The target, a HEAT repeat-containing protein from Paenibacillaceae, presented a mostly helical surface where methionines, aromatics and other greasy side chains lay among charged groups, many of them glutamates. A binder had to cover the hydrophobic parts without burying a charge that lacked a partner.

Target sequence: MDSKELVHKQISDLASNNEQTAFAAIKELKRTGKEAVPSLIHALGETGSLRTMAVVVLGELGQDAAEAVPALAELLLKDHEETQMATALTLFRIGASSLPPLFSLVQRQESGTAFWASWAIAMIDPQQASPGMIEVLNKERESSTSMIKPFAAEEALGKAIAAQLEKQGELE

The starting design, an 81-residue helical minibinder: DELEDLLKGINRIIIFVKLKVEDGDDEGEEFLELARSLKEEVEEVLREAEERGDDDVDDDTFEKFEKRYPVLFRLYFKLIR

In silico complex, binder last:
């Protein structure tokens, strides 16, 4: 089986109900590294567990997955919290390459999209967390509509506030 | 349904935490124990409902699991990010 056929099988195995099969596929895709990224991007076009698993595997690849950022940013527009959260975490793990599309997404009126984009920006580069992004994060800290956003918001707010205090200290 | 979606999320957490445990993270082993314990409880509730022919899991039962899932997810965030 050639390397492209192996990657296709491994991506198919990500959706396996067998835990050991899915786990082995993740390990092999991590070993393949950057060369698996085009196939993982294609898997982002699927739905359900395959898409979610592909999102997380791209995060395991870190900066090597920078090519996937446009496709990942599109997933923040989906009204599904687990997808949005996994995508935001992956964009954070990819790093600074994620910032340009995140700044566009923060301007969206949809609360889940704006929240997770603001979260990712604050985690990647807290110096760039605007007052509007801080307000979005703080609003969800008090929200009862999500069991996850309040906890995520705490860390992102901490980083953003610390960055503002550094700026204030520099001006003194 | 909502409980089945929760189970899918727990399963994904288990898979990715196993990855961290293989990298030598002792804290991940504790998270695996917590995640598997919650998984077993959810599976038992679903299995018992199926055996009774009752497709409906009441709101009180779901709420118990829903309150525990964010704790597990916070630990996952700390481990994976």
């Amino acid at each position: 089986m050639d390397s492209k056929e192996l990657v296709h099988k491994q991506i198919s195995d990500l959706a396996s109900n067998n835990e050991q099969t899915a786990f082995a596929a993740i390990k092999e895709l991590k070993r393949t590294g950057k060369e698996a990224v085009p196939s993982l991007i294609h898997a982002l076009g699927e739905t359900g567990s395959l898409r979610t698993m592909a999102v997380v595997v791209l995060g395991e690849l870190g900066q090597d997955a920078a090519e996937a950022v446009p496709a990942l940013a599109e997933l923040l527009l989906k009204d599904h919290e687990e997808t949005q959260m996994a995508t935001a975490l992956t964009l954070f793990r990819i790093g600074a390459s994620s910032l340009p599309p995140l700044f566009s997404l923060v301007q969206r009126q949809e609360s889940g999209t704006a929240f997770w984009a603001s979260w990712a920006i604050a985690m990647i580069d807290p110096q760039q967390a605007s007052p509007g992004m801080i307000e979005v994060l703080n609003k969800e800290r008090e929200s009862s509509t999500s069991m996850i956003k309040p906890f995520a918001a705490e860390e992102a707010l901490g980083k953003a506030i610390a960055a503002q205090l550094e700026k204030q200290g520099e001006l003194e | 349904d909502e409980l089945e979606d929760l189970l899918k999320g727990i399963n994904r957490i288990i898979i990715f935490v196993k990855l961290k445990v293989e990298d030598g993270d002792d804290e991940g082993e504790e998270f695996l124990e917590l995640a598997r314990s919650l998984k077993e409880e959810v599976e038992e509730v679903l299995r018992e409902a199926e055996e009774r022919g009752d497709d409906d899991v009441d709101d009180d039962t779901f709420e118990k699991f829903e309150k525990r899932y964010p704790v597990l997810f916070r630990l996952y965030f700390k481990l994976i990010r």

Nothing was measured in the lab: the structures were predicted, and each effect was judged from the computed interface. Every variant was built on and compared with the template, the best design up to that point.

## R12→Y + K67→M

On the binder's first helix, R12 hydrogen-bonded to target S49, lay against T52 and M53, and formed a salt bridge with E82. Binder K67, on the third helix, had no stable contact. The variant scored below the template. It could not be placed reliably on the target, so there were no new contacts to interpret, though losing the arginine's polar partners was a plausible cause.

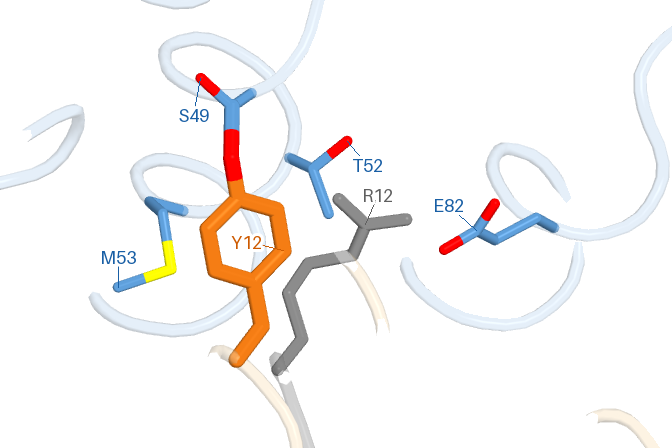
R12→Y beside target S49, T52, M53 and E82, with the old side chain gray, the new one orange and target residues blue. Each close-up shows one of several predicted models, with close polar atoms joined by dashes; only those that persist from model to model count as bonds in the text.

## N11→H + F16→I

Also on the first helix, N11 had no lasting partner, while F16 rested on target I26, M53 and V56. The predicted effect was large and positive, and this variant became the template. H11 hydrogen-bonded to the backbone of target S16 and lay against N17 and E19. I16 kept M53 and V56, and binder K20 gained a salt bridge to target E60. A new anchor or a better-fitting hydrophobe could explain the gain, but the changes were not separated.

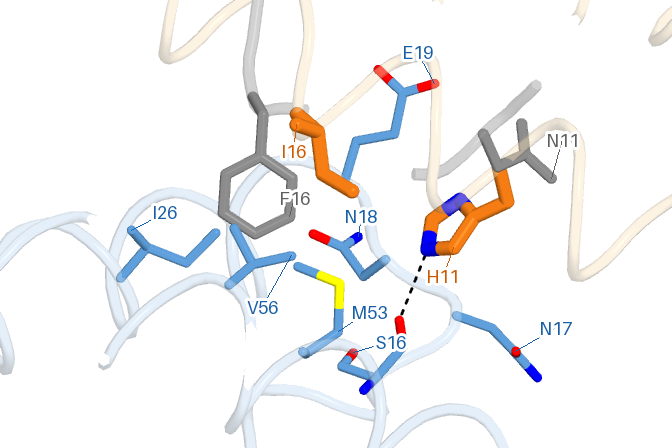
N11→H + F16→I with target S16, N17, E19, I26, M53 and V56.

## G9→S + P70→G + R81→V

G9, on the first helix, made no consistent contact. P70, on the third, leaned on target M147, and the terminal R81 formed a salt bridge with target E155. The variant scored above the template, and all three changes were kept. S9 hydrogen-bonded to target E82. G70 only grazed M147, which binder Y69 now covered, and V81 brushed target L89, W119, M123 and E155. The new contacts may have outweighed the lost salt bridge, though no single change could be credited.

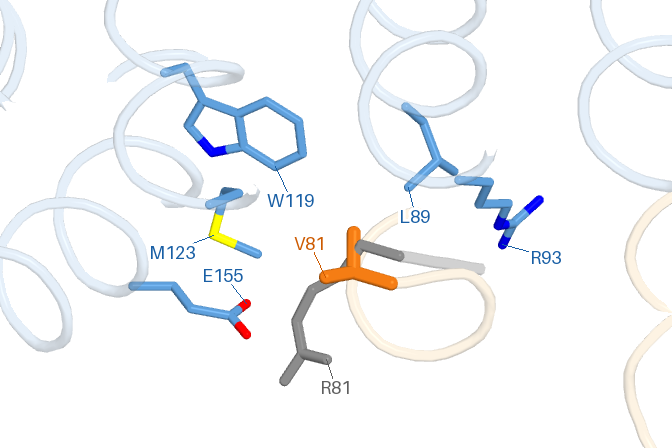
R81→V among target L89, R93, W119, M123 and E155.

## L19→N

L19, on the first helix, sat against target F23, I26 and E60. Asparagine scored about level with the template and was not adopted. It kept I26 and hydrogen-bonded to target K30 and E60, so polar bonds apparently made up for the lost hydrophobic contact.

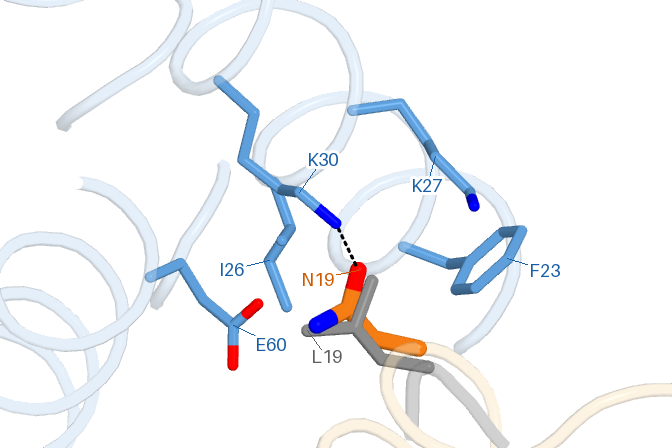
L19→N with target F23, I26, K27, K30 and E60.

## E66→S

On the third helix, E66 just reached target M147. The predicted effect was neutral, and the template stood. Serine made no persistent contact, suggesting that this peripheral position contributed little.

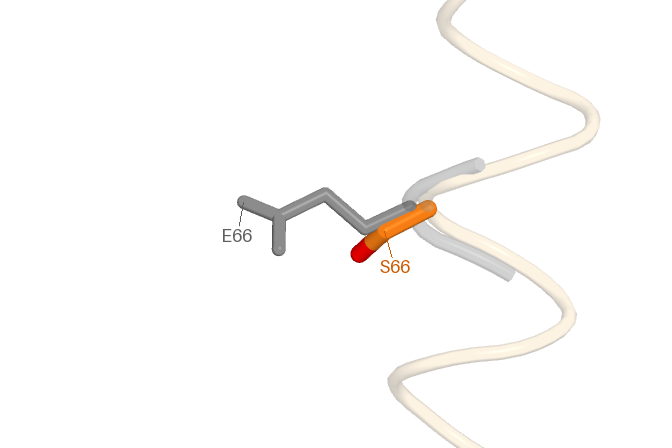
E66→S, with no target residue near enough to be drawn.

## L19→A + G70→D + R74→L

L19 touched target F23, I26 and E60, G70 skimmed M147, and R74, on the third helix, lay along target I148 and F151. Together the changes scored far below the template. A19 lost E60, while D70 and L74 kept their predecessors' neighbors. Binder S9 lost its bond to target E82, and binder Y69 left M147. Removing a positive charge and adding a negative one near an acidic surface may have hurt, but the cause was not isolated.

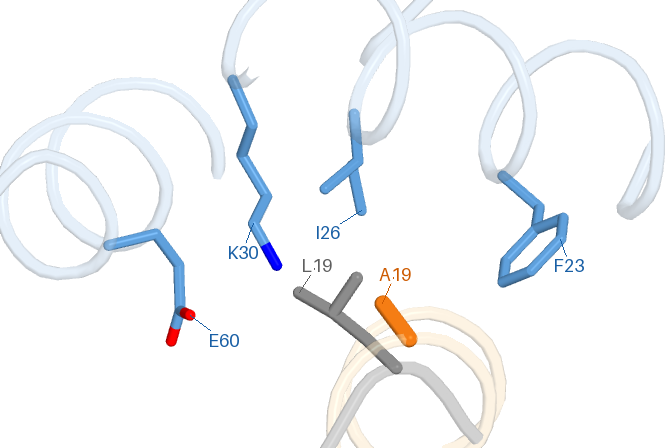
L19→A with target F23, I26, K30 and E60.

## R12→L + I13→V

R12 engaged target S49, T52, M53 and E82, and its neighbor I13 lightly touched E82. The predicted effect was strongly negative. L12 retained only M53, and V13 had no regular partner. Leucine offers neither a hydrogen bond nor a charge, which probably mattered more than trimming residue 13.

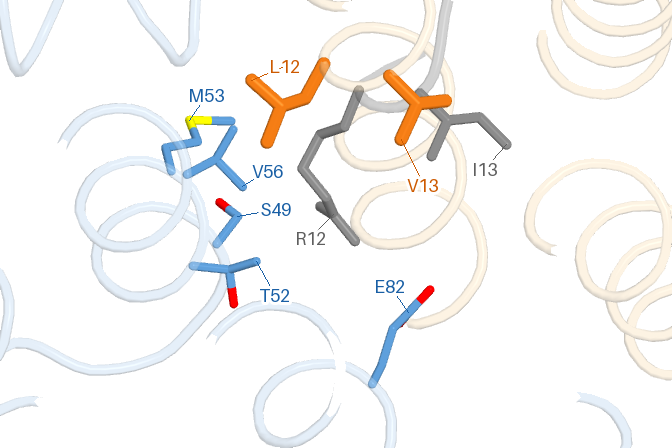
R12→L + I13→V near target S49, T52, M53, V56 and E82.

## R12→K

This change kept the charge at the position that linked target S49 and E82. The variant scored far below the template. Lysine still lay against S49, T52 and M53, but made neither the hydrogen bond nor the salt bridge, and several third-helix contacts disappeared. Charge alone was evidently insufficient. Arginine's broad guanidinium group seemed necessary to reach both partners, consistent with the tyrosine and leucine variants.

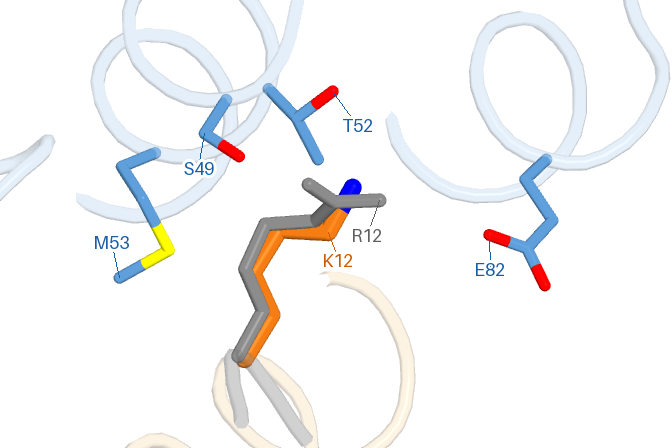
R12→K with target S49, T52, M53 and E82.

## S9→N + I16→L + F77→H

S9 hydrogen-bonded to target E82, I16 touched M53 and V56, and F77, on the third helix, nestled among target M85, W119, I148 and A152. The predicted effect was large and negative. N9 touched E82 without the bond, L16 kept only V56, and H77 traded the hydrophobic cluster for a hydrogen bond to target E155. Binder R12 also lost target S49. Any of these losses could have contributed.

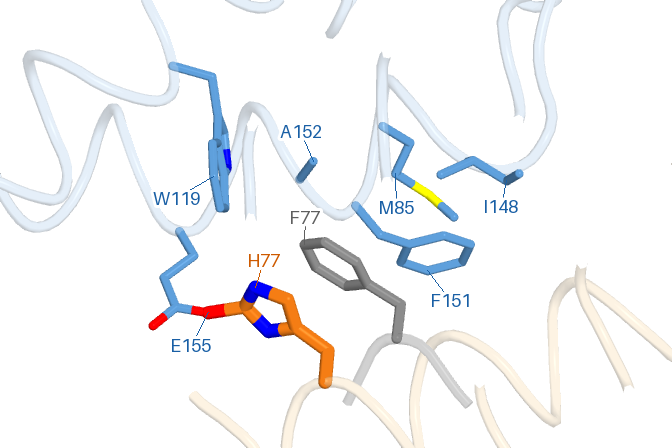
F77→H with target M85, W119, I148, F151, A152 and E155.

## R74→F

R74 ran along target I148 and F151. With phenylalanine there, the design scored below the template. The ring kept only F151, and binder Y69 lost target M147. A long, flexible side chain probably spanned this patch better than a rigid ring, and its charge may also have helped.

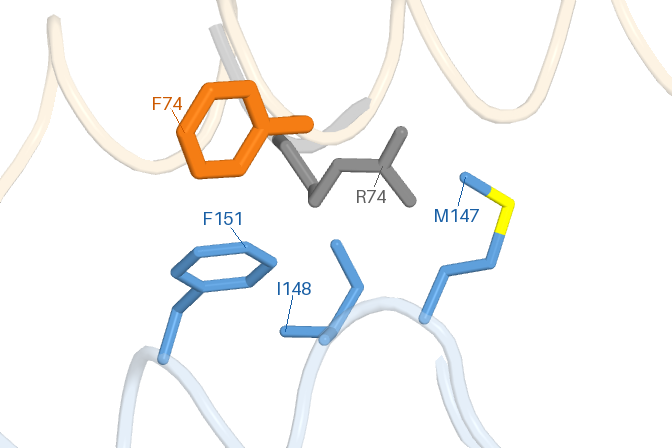
R74→F beside target M147, I148 and F151.

## I16→L + R74→H + V81→F

I16 contacted target M53 and V56, R74 contacted I148 and F151, and V81 loosely met L89, W119, M123 and E155. This combination fell far below the template. F81 settled against target L89, F92 and M123, but L16 again lost M53 and H74 lost I148. Fuller packing at the terminus apparently could not offset the losses elsewhere.

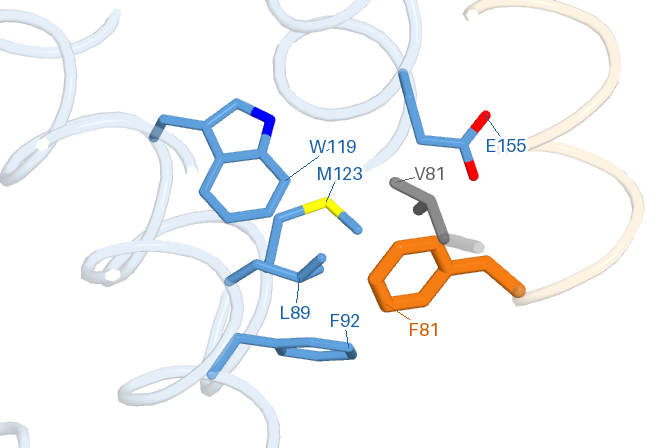
V81→F among target L89, F92, W119, M123 and E155.

## K20→T

K20, on the first helix, formed a salt bridge with target E60 but also sat near the like-charged target R93. The predicted effect was negative. Threonine scarcely reached either residue, suggesting that the attraction had been worth more than the repulsion cost.

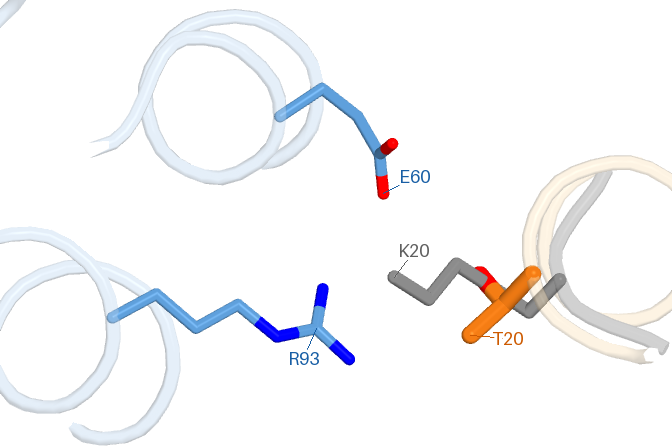
K20→T with target E60 and R93.

## R74→N + F77→I + V81→Y

R74 and F77 together covered target M85, W119, I148, F151 and A152, with V81 in light contact nearby. The variant scored far below the template. The binder shifted: N74 kept only F151, I77 merely brushed target L89, and Y81 met target F92 and M123. Binder R12 lost target S49. Removing the ring at 77 may have unseated the helix, although the other changes could share responsibility.

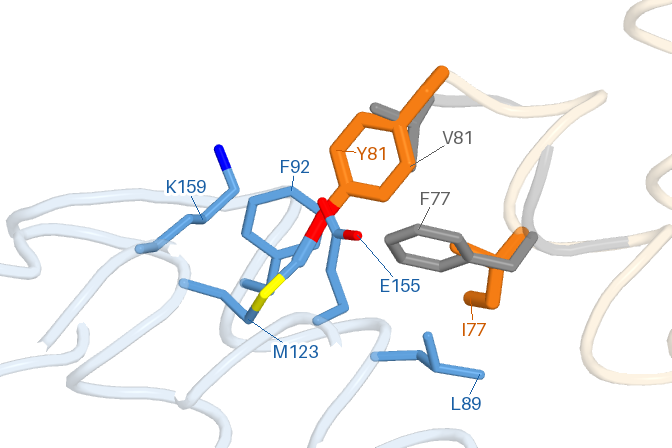
F77→I + V81→Y near target L89, F92, M123, E155 and K159, with the old binder laid onto the new pose.

## I80→W

At the end of the third helix, I80 touched target L89, and its backbone hydrogen-bonded to target R93. The predicted effect was positive, making this the new template. Tryptophan lay against both L89 and R93, and binder K20 was no longer close to R93. The broad indole likely suited a spot offering both a leucine and an arginine, whose charge can interact favorably with an aromatic face.

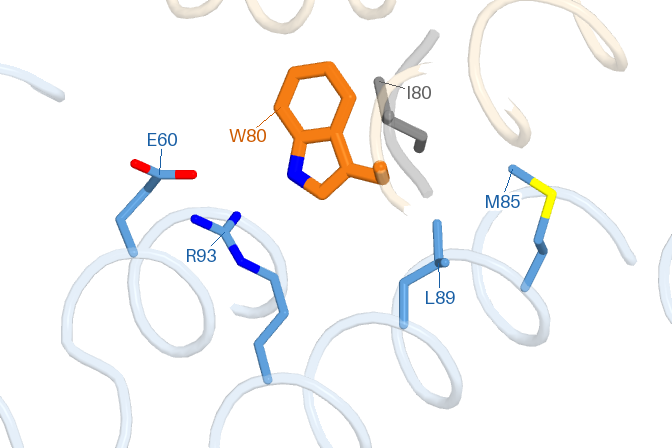
I80→W with target E60, M85, L89 and R93.

## F73→L

F73, on the third helix, touched target E81, E82, M85, M147 and I148. Leucine scored roughly even with the template and was not kept. It retained only M85, so the contacts did not explain why the effect was neutral.

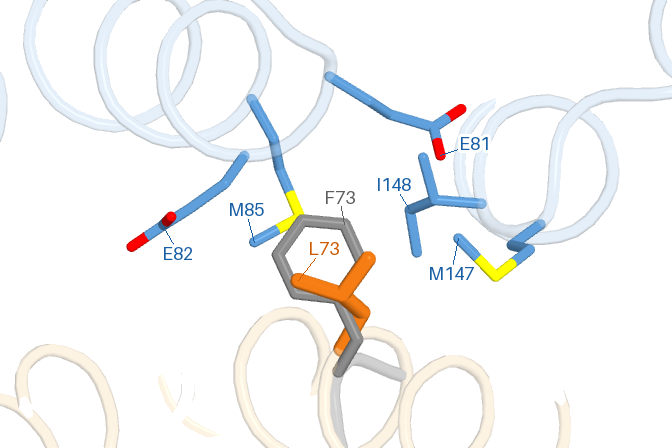
F73→L among target E81, E82, M85, M147 and I148.

## I15→V + F73→L + W80→T

I15, on the first helix, met target E19, A22, F23 and M53. F73 sat by target M85 and its neighbors, and W80 covered target L89 and R93. The variant scored below the template. V15 kept all its partners and L73 held M85 and I148, but T80 hardly reached L89 or R93. Since F73→L alone had been neutral, losing the indole was the likeliest cause.

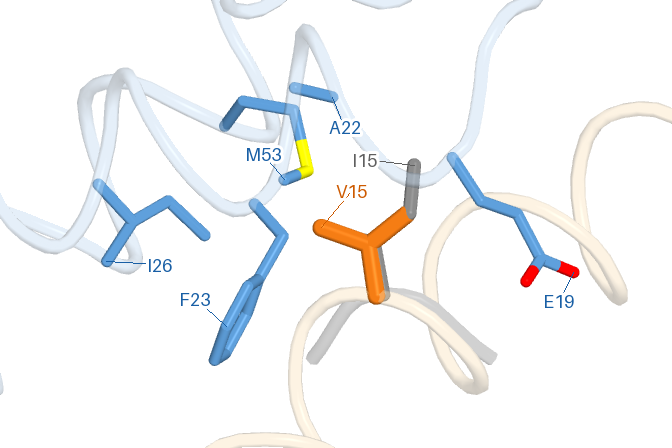
I15→V with target E19, A22, F23, I26 and M53.

## What the predictions favored

The best design carried G9→S + N11→H + F16→I + P70→G + I80→W + R81→V. It scored far above the start, with a confidently predicted interface.

Final sequence: DELEDLLKSIHRIIIIVKLKVEDGDDEGEEFLELARSLKEEVEEVLREAEERGDDDVDDDTFEKFEKRYGVLFRLYFKLWV

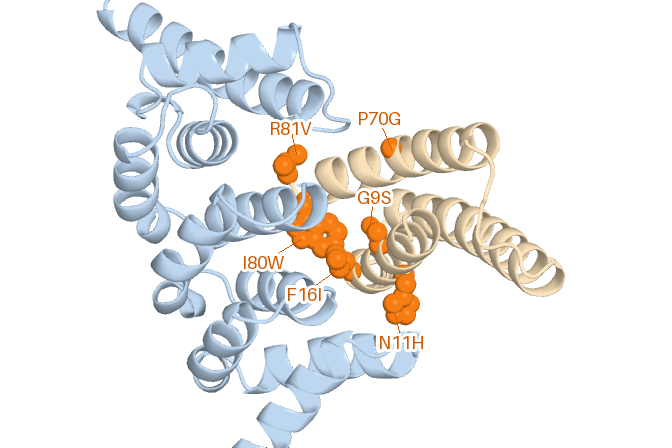
The final complex, with the target pale blue, the binder pale orange and the side chains that differ from the start as orange spheres.

On the binder's first helix, the predictions favored arginine at 12 to link target S49 and E82, and lysine at 20 near target E60. Isoleucines at 15 and 16 covered the patch around target M53. Serine at 9 and histidine at 11 added hydrogen bonds, although neither was tested alone.

On the third helix, they favored arginine at 74 along target I148 and F151, and tryptophan at 80 over target L89 and R93. Phenylalanine at 77 filled the cluster around target M85 and W119, and both variants that replaced it, each with other changes, scored far lower.

Binder positions 19, 66 and 73 tolerated asparagine, serine and leucine, respectively. The predictions argued against replacing R12 even with lysine, shortening K20 or putting a ring at 74. Less directly, they disfavored leucine at 16 and smaller side chains at 77 and 80.